The target was the bacterial ribonuclease VapC: MTDYILDTDTCIFWLKGSDRVDRRIRDVGPRALSIAVITECELYYGAYKSHRREQNIAVVDSLRRRVSTLHTSQETAPVYGALKADLSQRGEVLDDADILIASIALVHRRVLVTHNTKHFHRIPGLSIEDWV

The starting antibody Fv, numbered sequentially along each chain, was: VH: QVQLQQSGPRLVRPSQTLSLTCAISGDSVDEENALWSWIRQSPSRGLEWLGRTRYYEGFTNDYAVSVKSRITVNPDTSRNQFTLQLNSVTPEDTALYYCARSLHLLFYFDIWGQGTLVTVSS VL: QSALTQPASVSGSPGQSITISCTGTSSDKVNMDLLSWYQQHPDKAPKVLLYEVSIRISGVSSRFSGSKSGNTASLTISGLQAEDQADYHCSSVDSKNRFVFGGGTKLTVL

The predicted pose of the binder on its target:
């Protein structure tokens, strides 16, 4: 049984009605799906700045009810620090939100679902899928 | 504010094609995450969802099993509208027809047209 | 042979609470967690009251509430008023996200 954490870009494809993402969501089932709270922050930002503010907040609320939310923890902090230091030493730039999402995926042993595979393939031990 | 305005003939003979139009103002038929449906209502069958069109990297349609062989929903971006075509009608297709909007992942209809009563008889 | 079954009619007196049920005929065909309720007055389009069982649409009175137990969803109207006299419809989606409506319930306020 494989459990997944969806990156923000995959959630956006889902919200916009991507058939490929919709099919994978149905095949995997809601119990195997999660998002990081950081992804929720990004999705609500997009909704609050949109011209359909109230409706898009309701859409994000609905998505949130269909998946589990994963949070940072005491275990996340050392994973984050090690990842950021390693990437910095290799001269590879990844923003803090991506490092946090990857750290949460590693701590919870989730497969990260993202279309941004080039950025995340550099992280040792992280399993990645692209659903588009 | 989004409004849906329906038009089309109210009397159709058996075996002909029922054709209705729903004009959209305040939104676009090709807006991503919006779904544009036809729903009908009759005393014997109640409310019945017939089908929809939606846009994501092109238009796609979904239809109710009961009418799938006879129905087409056609979006028209230049006129910002969508049409219902129901072929080979019988008196059982007599109903009050609505167009309606839903948003992807929200499974309810928040905007409805005014309704068009279509009678199918000789 | 709707996948959602409602009683044909219910009645109540002003001030009472009434409940309208909506039962899925197969748990695998209709997602009861995505159930919505609509109110329809004569000669008007349906108006959504609740979605996802219990979430009230903005502006809908708190006298309307929803719940679910097993395959049966319930709409409860407390403090019944004359204007609540209407048809009530439940709706959800099947496994392919096609919409299904219940047969409707006529509420009479005595």
């Amino acid at each position: 049984m494989t459990d997944y954490i969806l990156d923000t870009d995959t959630c956006i494809f889902w919200l916009k009605g991507s058939d490929r993402v919709d099919r994978r969501i149905r095949d995997v089932g809601p119990r195997a799906l999660s998002i990081a709270v950081i992804t929720e922050c990004e999705l609500y930002y997009g909704a609050y700045k949109s011209h359909r503010r109230e409706q898009n907040i309701a859409v994000v609320d609905s998505l949130r009810r269909r998946v589990s939310t994963l949070h940072t923890s005491q275990e996340t902090a050392p994973v984050y620090g090690a990842l950021k230091a390693d990437l910095s030493q290799r001269g590879e730039v990844l923003d803090d939100a991506d490092i946090l999402i990857a750290s949460i995926a590693l701590v919870h042993r989730r497969v990260l679902v993202t279309h941004n595979t080039k950025h995340f393939h550099r992280i040792p031990g992280l399993s990645i899928e692209d659903w588009v | 504010q989004v409004q849906l305005q329906q038009s089309g003939p109210r009397l159709v003979r058996p075996s002909q094609t029922l054709s209705l139009t729903c004009a959209i103002s305040g939104d676009s038929v090709d807006e991503e995450n919006a779904l544009w449906s036809w729903i009908r209502q009759s005393p014997s069958r109640g409310l019945e969802w017939l089908g929809r069109t939606r846009y994501y990297e092109g238009f796609t349609n979904d239809y109710a099993v009961s009418v799938k062989s006879r129905i087409t929903v056609n979006p028209d971006t230049s006129r910002n509208q969508f049409t219902l075509q129901l072929n080979s009608v019988t008196p059982e297709d007599t109903a009050l027809y609505y167009c309606a909007r839903s948003l992807h992942l929200l499974f309810y209809f928040d905007i409805w047209g005014q309704g068009t009563l279509v009678t199918v008889s000789s | 042979q709707s996948a959602l079954t409602q009683p044909a009619s219910v009645s109540g007196s002003p001030g009472q609470s009434i409940t309208i049920s909506c039962t899925g005929t197969s748990s695998d065909k209709v997602n009861m967690d995505l159930l919505s309720w609509y109110q329809q007055h004569p000669d008007k389009a349906p108006k959504v009251l609740l979605y996802e069982v219990s979430i009230r649409i903005s502006g809908v009175s708190s006298r309307f509430s929803g719940s679910k137990s097993g395959n049966t969803a319930s709409l409860t109207i407390s403090g019944l008023q004359a204007e609540d006299q209407a048809d009530y419809h439940c709706s959800s989606v099947d496994s392919k996200n096609r919409f299904v409506f219940g047969g409707g319930t006529k509420l009479t306020v005595l």

All structures and changes in binding were computed, not measured.

## Variant 1

VH Glu32Ser replaced a glutamate that formed a salt bridge with target Lys16. The mutation was expected to leave affinity intact and was not kept. Serine still lay against Lys16, suggesting that the charge pair added little.

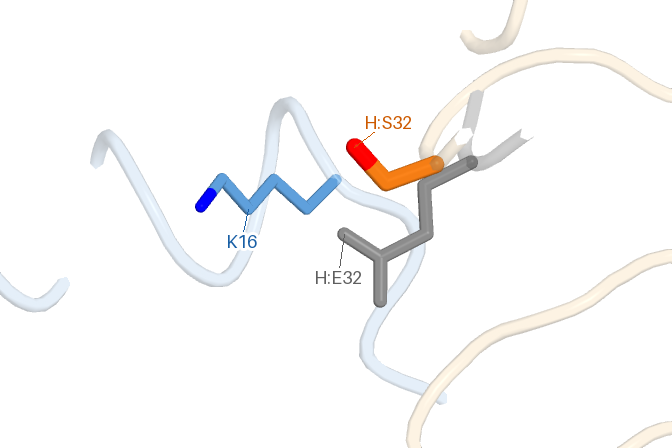
VH Glu32Ser beside target Lys16, with the old side chain gray, the new one orange and the target blue. Dashes in these pictures mark polar contacts in a single prediction; the description keeps to bonds found in a majority of the models.

## Variant 2

VH His104Gln came with VH Ala34Leu and VL Ser95Glu. The histidine hydrogen-bonded to target Asp22 and the Trp14 backbone, while the alanine grazed Arg52 and the serine Arg26. With these swapped in, the antibody ended up a stronger predicted binder and became the running best.

Glutamine lost both bonds but stayed against target Leu15 and Gly17, and glutamate remained peripheral. Leucine settled against target Arg52, which lost its bond to VH Asn33. The added packing may have helped, though no mutation was tested alone.

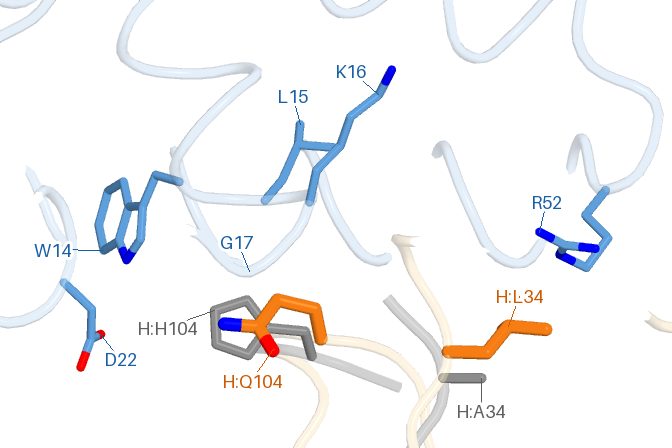
VH His104Gln and Ala34Leu with target Trp14, Leu15, Gly17, Asp22 and Arg52.

## Variant 3

VH Arg101Phe removed a positive charge near target Arg52, and VL Glu52Lys replaced a glutamate bonded to target Ser62 and Arg65. In the model, this variant looked like a far worse binder than the running best. It could not be placed reliably on the target, so its contacts were unknown, but lysine plausibly repelled Arg65.

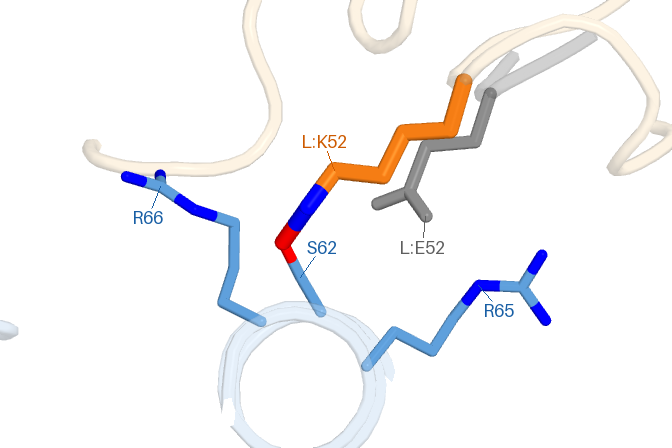
VL Glu52Lys with target Ser62, Arg65 and Arg66.

## Variant 4

VH Arg54Lys changed an arginine that paired with target Asp19 and hydrogen-bonded to the Gly17 backbone. The mutation was expected to raise affinity and was carried forward.

Lysine preserved both interactions. VH Asn33 traded a bond to target Asn56 for bonds to the Leu15 and Lys16 backbone, and VH Gln104 gained one to the target's Trp14 backbone. The smaller cation may have let neighbouring loops settle better.

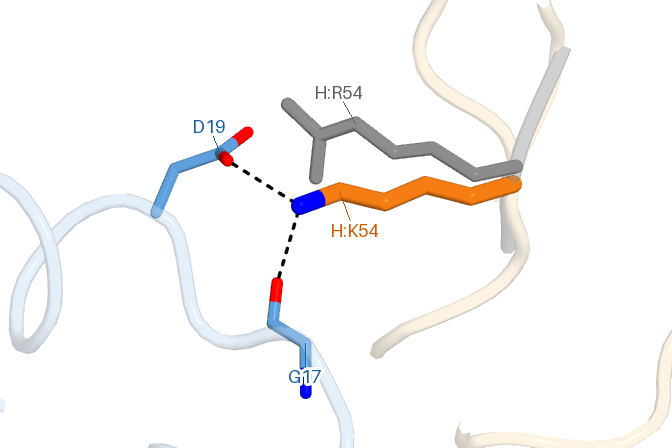
VH Arg54Lys with target Gly17 and Asp19.

## Variant 5

VH Asp110Tyr, VL Tyr51Met and VL Ser58His altered the rim. The aspartate brushed target Gln55, the tyrosine skimmed Ala58 and Arg65, and the serine had no lasting contact. After these swaps, predicted binding ended up much like that of the running best, which stayed. VH Tyr110 packed against target Gln55, apparently without net benefit.

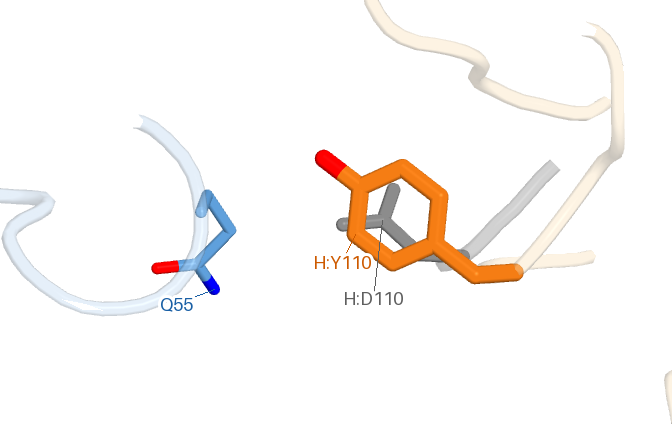
VH Asp110Tyr with target Gln55.

## Variant 6

VH Leu105Asp replaced a leucine nestled against target Trp14, Leu15 and Leu63, its backbone bonded to Ser62 and Arg66. The modelled variant looked like a worse binder than the running best. Aspartate packed only against target Leu15 and Val59, and both backbone bonds disappeared. Burying a charge in this hydrophobic patch was probably costly.

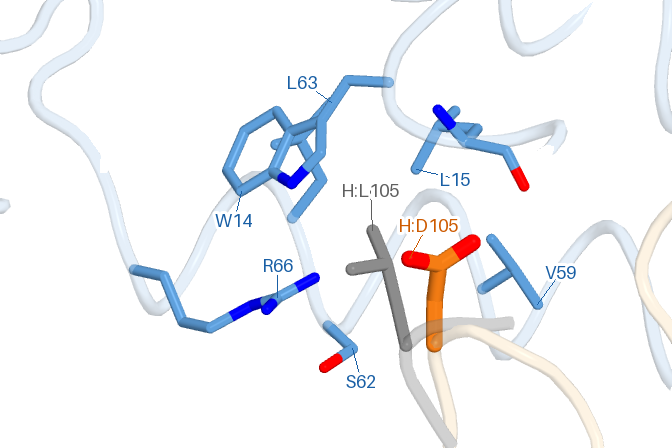
VH Leu105Asp with target Trp14, Leu15, Val59 and Leu63.

## Variant 7

VH Leu105Tyr changed the same leucine, alongside VH Glu32Asp at target Lys16 and VL Tyr51Glu near target Ala58 and Arg65. Together they were expected to lower affinity sharply. The new tyrosine touched target Trp14, Leu15 and Arg66 but lost Leu63 and both backbone bonds, and the Lys16 salt bridge broke. The ring may have fitted poorly, although its effect was not isolated.

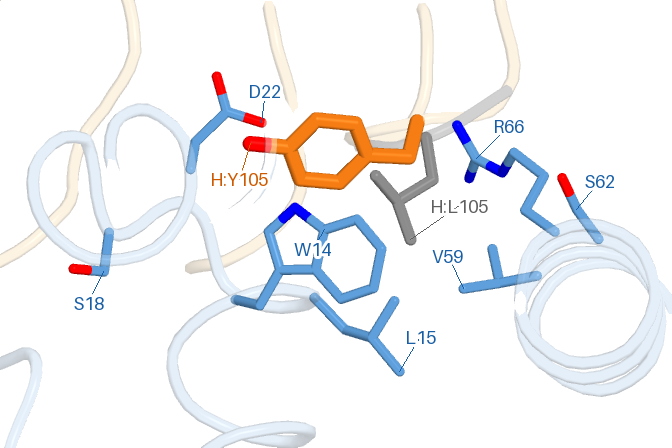
VH Leu105Tyr with target Trp14, Leu15, Ser62 and Arg66.

## Variant 8

VH Lys54His and VH Thr60Tyr changed target Asp19's salt-bridge partner and a loose neighbour, while VH Leu106Gln replaced a leucine resting on target Ala58 and Val59. With all three in, the antibody ended up a weaker predicted binder.

Tyrosine packed against target Asp19 and glutamine bonded to Ser62, but histidine offered Asp19 only a hydrogen bond. Losing the charge pair, or putting an amide on a nonpolar surface, may have outweighed the gains.

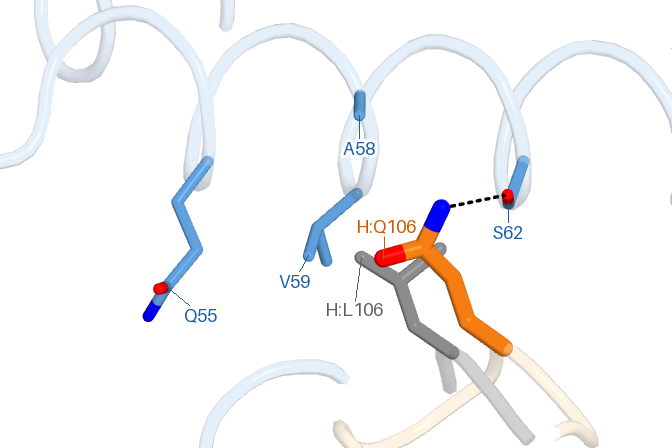
VH Leu106Gln with target Ala58, Val59 and Ser62.

## Variant 9

VH Thr60Asn altered a light contact with target Asp19, and VL Glu52Tyr replaced the partner of target Ser62 and Arg65. This variant looked worse in predicted binding than the running best. Asparagine remained marginal, while tyrosine covered both target residues without bonding to either. Packing was probably a poor substitute for the carboxylate's hydrogen bond and salt bridge.

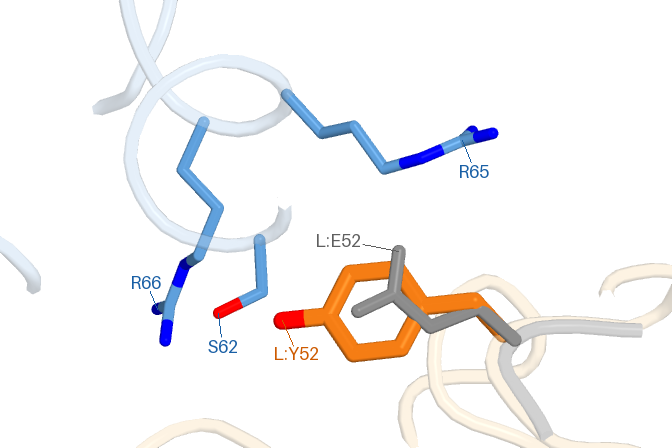
VL Glu52Tyr with target Ser62, Arg65 and Arg66.

## Variant 10

VH Asn33Gly replaced a residue bonded to the target backbone at Leu15 and Lys16, and VH Leu103Val shortened one lying on target Gln55 and Val59. The pair was expected to raise affinity and joined the running best.

Glycine retained only the Lys16 bond, and valine only the Gln55 contact. VH Arg101 gained a bond to target Gln55, while VH Leu34 slipped off target Arg52. These changes, mostly losses, did not readily explain the improvement.

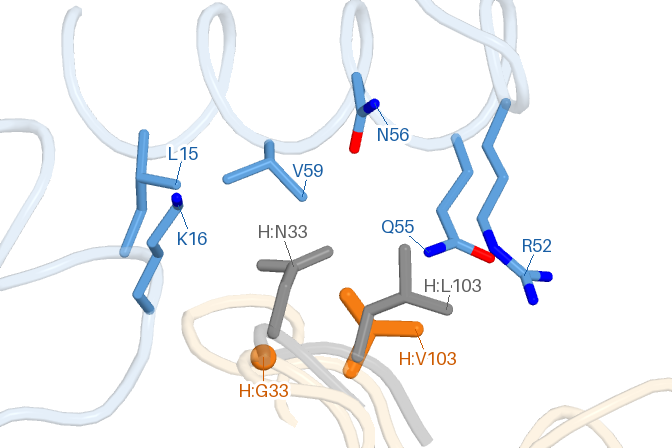
VH Asn33Gly and Leu103Val with target Leu15, Lys16, Gln55 and Val59.

## Variant 11

VH Glu31Ala removed a salt bridge to target Arg52, VH Leu34Ile altered a faint contact with Gln55, and VH Tyr56Phe changed a ring covering target Lys16, Gly17 and Ser18. With these swapped in, modelled binding ended up about level, and none was kept. Phenylalanine held the ring's contacts and added target Phe13, suggesting that the hydroxyl was dispensable.

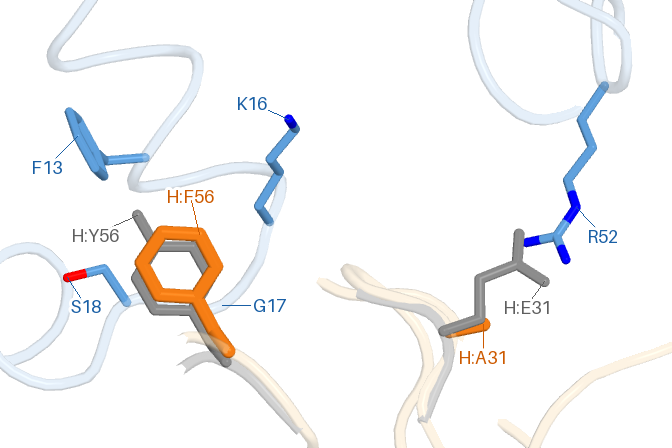
VH Tyr56Phe and Glu31Ala with target Phe13, Lys16, Gly17, Ser18 and Arg52.

## Variant 12

VH Tyr56Thr removed that same ring, and VH Asp27Tyr replaced another acid paired with target Arg52. The computed variant looked like a worse binder than the running best. Threonine reached only target Gly17, and the new tyrosine merely leaned on Arg52. Either the reduced coverage or the missing salt bridge could have been responsible.

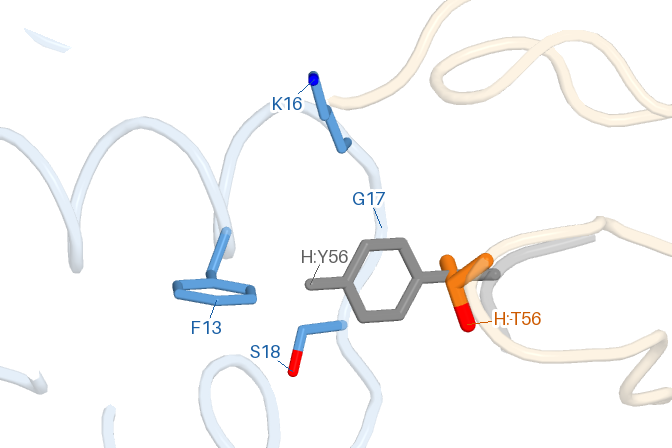
VH Tyr56Thr with target Phe13, Lys16, Gly17 and Ser18.

## Variant 13

VH Tyr56Glu, over target Lys16 to Ser18, came with VH Leu106Thr at target Ala58 and Val59, and VL Lys96Gln at the edge of target Arg26. The set was expected to lower affinity. Glutamate kept the ring's partners, but threonine only skimmed the target helix and glutamine made no stable contact. Lost hydrophobic packing was one plausible cause.

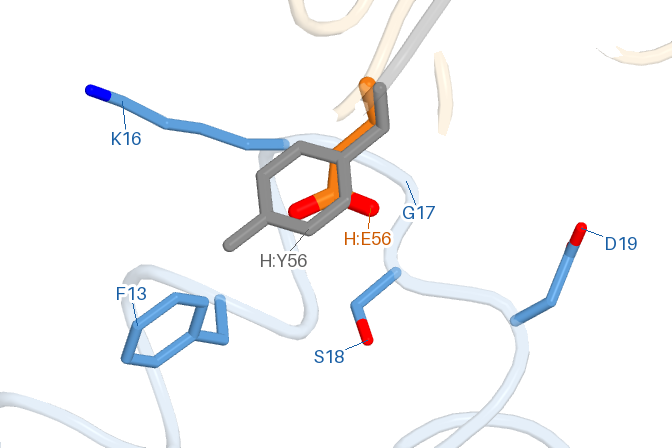
VH Tyr56Glu with target Lys16, Gly17, Ser18 and Asp19.

## Variant 14

VH Glu31Ala and VH Gly33Asp changed partners of target Arg52 and Lys16, respectively. VH Gln104Ser shortened a residue bonded to target Trp14 and packed against Leu15 and Gly17. After these swaps, the antibody ended up a weaker predicted binder.

Aspartate supplied a replacement salt bridge to Arg52. Serine bonded to the Leu15 backbone but gave up glutamine's contacts, perhaps being too small for the site.

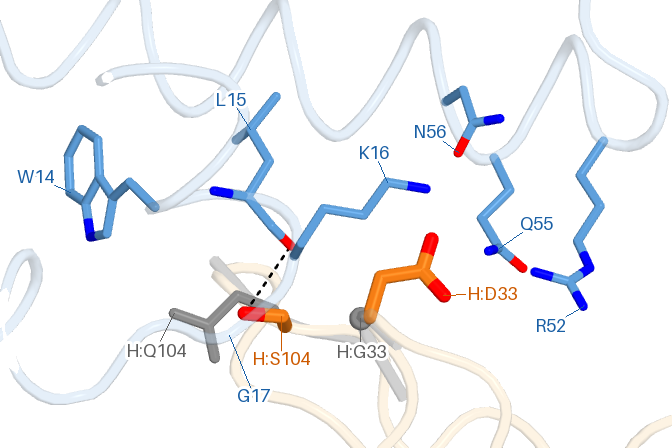
VH Gln104Ser and Gly33Asp with target Trp14, Leu15, Lys16, Gly17 and Arg52.

## Variant 15

VH Glu32Trp replaced the acid paired with target Lys16. VL Ile55Asp and VL Asn97Tyr changed glancing contacts, the first with target Arg65 and the second with Asp22 and Arg26. The modelled variant looked like a worse binder than the running best.

Tryptophan kept only packing against Lys16, but aspartate paired with Arg65, and tyrosine engaged target Arg26 and Arg66. Since the Lys16 salt bridge had seemed dispensable, the contacts left the decline unexplained.

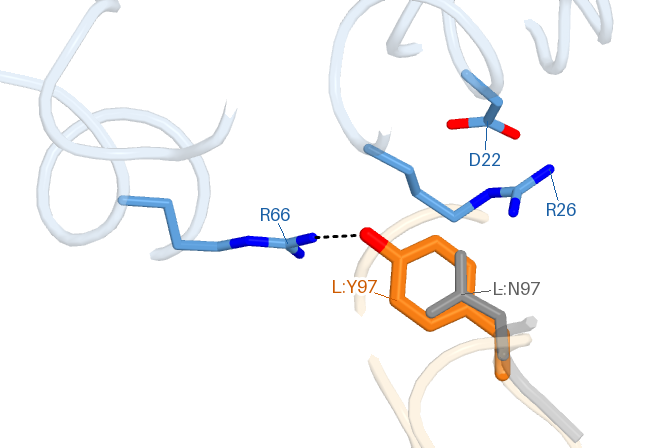
VL Asn97Tyr with target Asp22, Arg26 and Arg66.

## Variant 16

VH Val103Leu, VH Gln104Trp and VL Tyr51Trp enlarged three side chains. The valine touched target Gln55, the glutamine met Trp14, Leu15 and Gly17, and the tyrosine brushed Ala58 and Arg65. The mutations were expected to leave affinity intact and were not adopted.

VH Trp104 added packing against target Asp22, and VL Trp51 against target Ala58, but VH Leu105 lost its hold on target Ser62 and Leu63. Gains and losses may have cancelled.

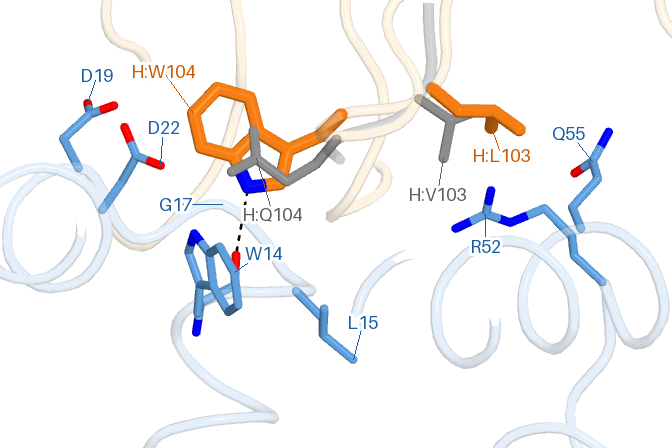
VH Gln104Trp and Val103Leu with target Trp14, Leu15, Gly17, Asp22 and Gln55.

## What the predictions favored

Variant 10 was the best overall, with far stronger predicted binding than the start. It carried VH Asn33Gly, Ala34Leu, Arg54Lys, Leu103Val and His104Gln, plus VL Ser95Glu.

Its sequence was: VH: QVQLQQSGPRLVRPSQTLSLTCAISGDSVDEEGLLWSWIRQSPSRGLEWLGRTKYYEGFTNDYAVSVKSRITVNPDTSRNQFTLQLNSVTPEDTALYYCARSVQLLFYFDIWGQGTLVTVSS VL: QSALTQPASVSGSPGQSITISCTGTSSDKVNMDLLSWYQQHPDKAPKVLLYEVSIRISGVSSRFSGSKSGNTASLTISGLQAEDQADYHCSSVDEKNRFVFGGGTKLTVL

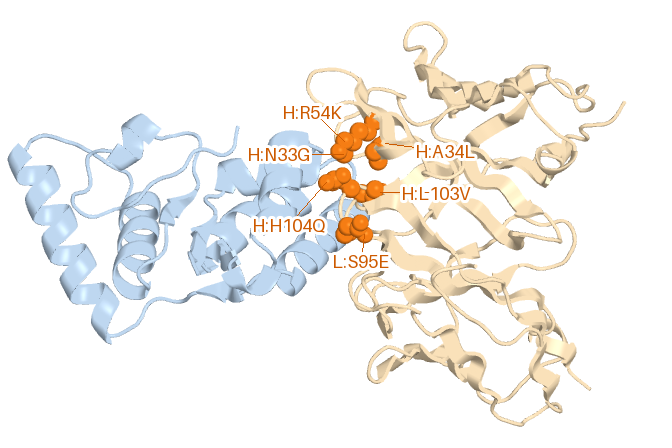
The final complex, with the target pale blue, the binder pale orange and side chains that differ from the start as orange spheres.

The predictions favored leucines at VH 105 and 106 against the target's hydrophobic patch of Trp14, Leu15, Ala58, Val59 and Leu63. Around it, they favored complementary charges: VH Lys54 for target Asp19, VL Glu52 for target Arg65, and possibly VH Asp27 for target Arg52. The target stretch from Trp14 to Ser18 appeared to suit an aromatic ring at VH 56 and, at VH 104, a hydrogen-bond donor large enough to pack. Of these preferences, only VH Lys54 and Leu105 were supported by single mutations.

The predictions argued against aspartate at VH 105 and, less directly, against tyrosine there, polar residues at VH 106, and losing the VH 56 ring or the VL 52 acid. Extra contacts at the rim did not reliably improve predicted binding.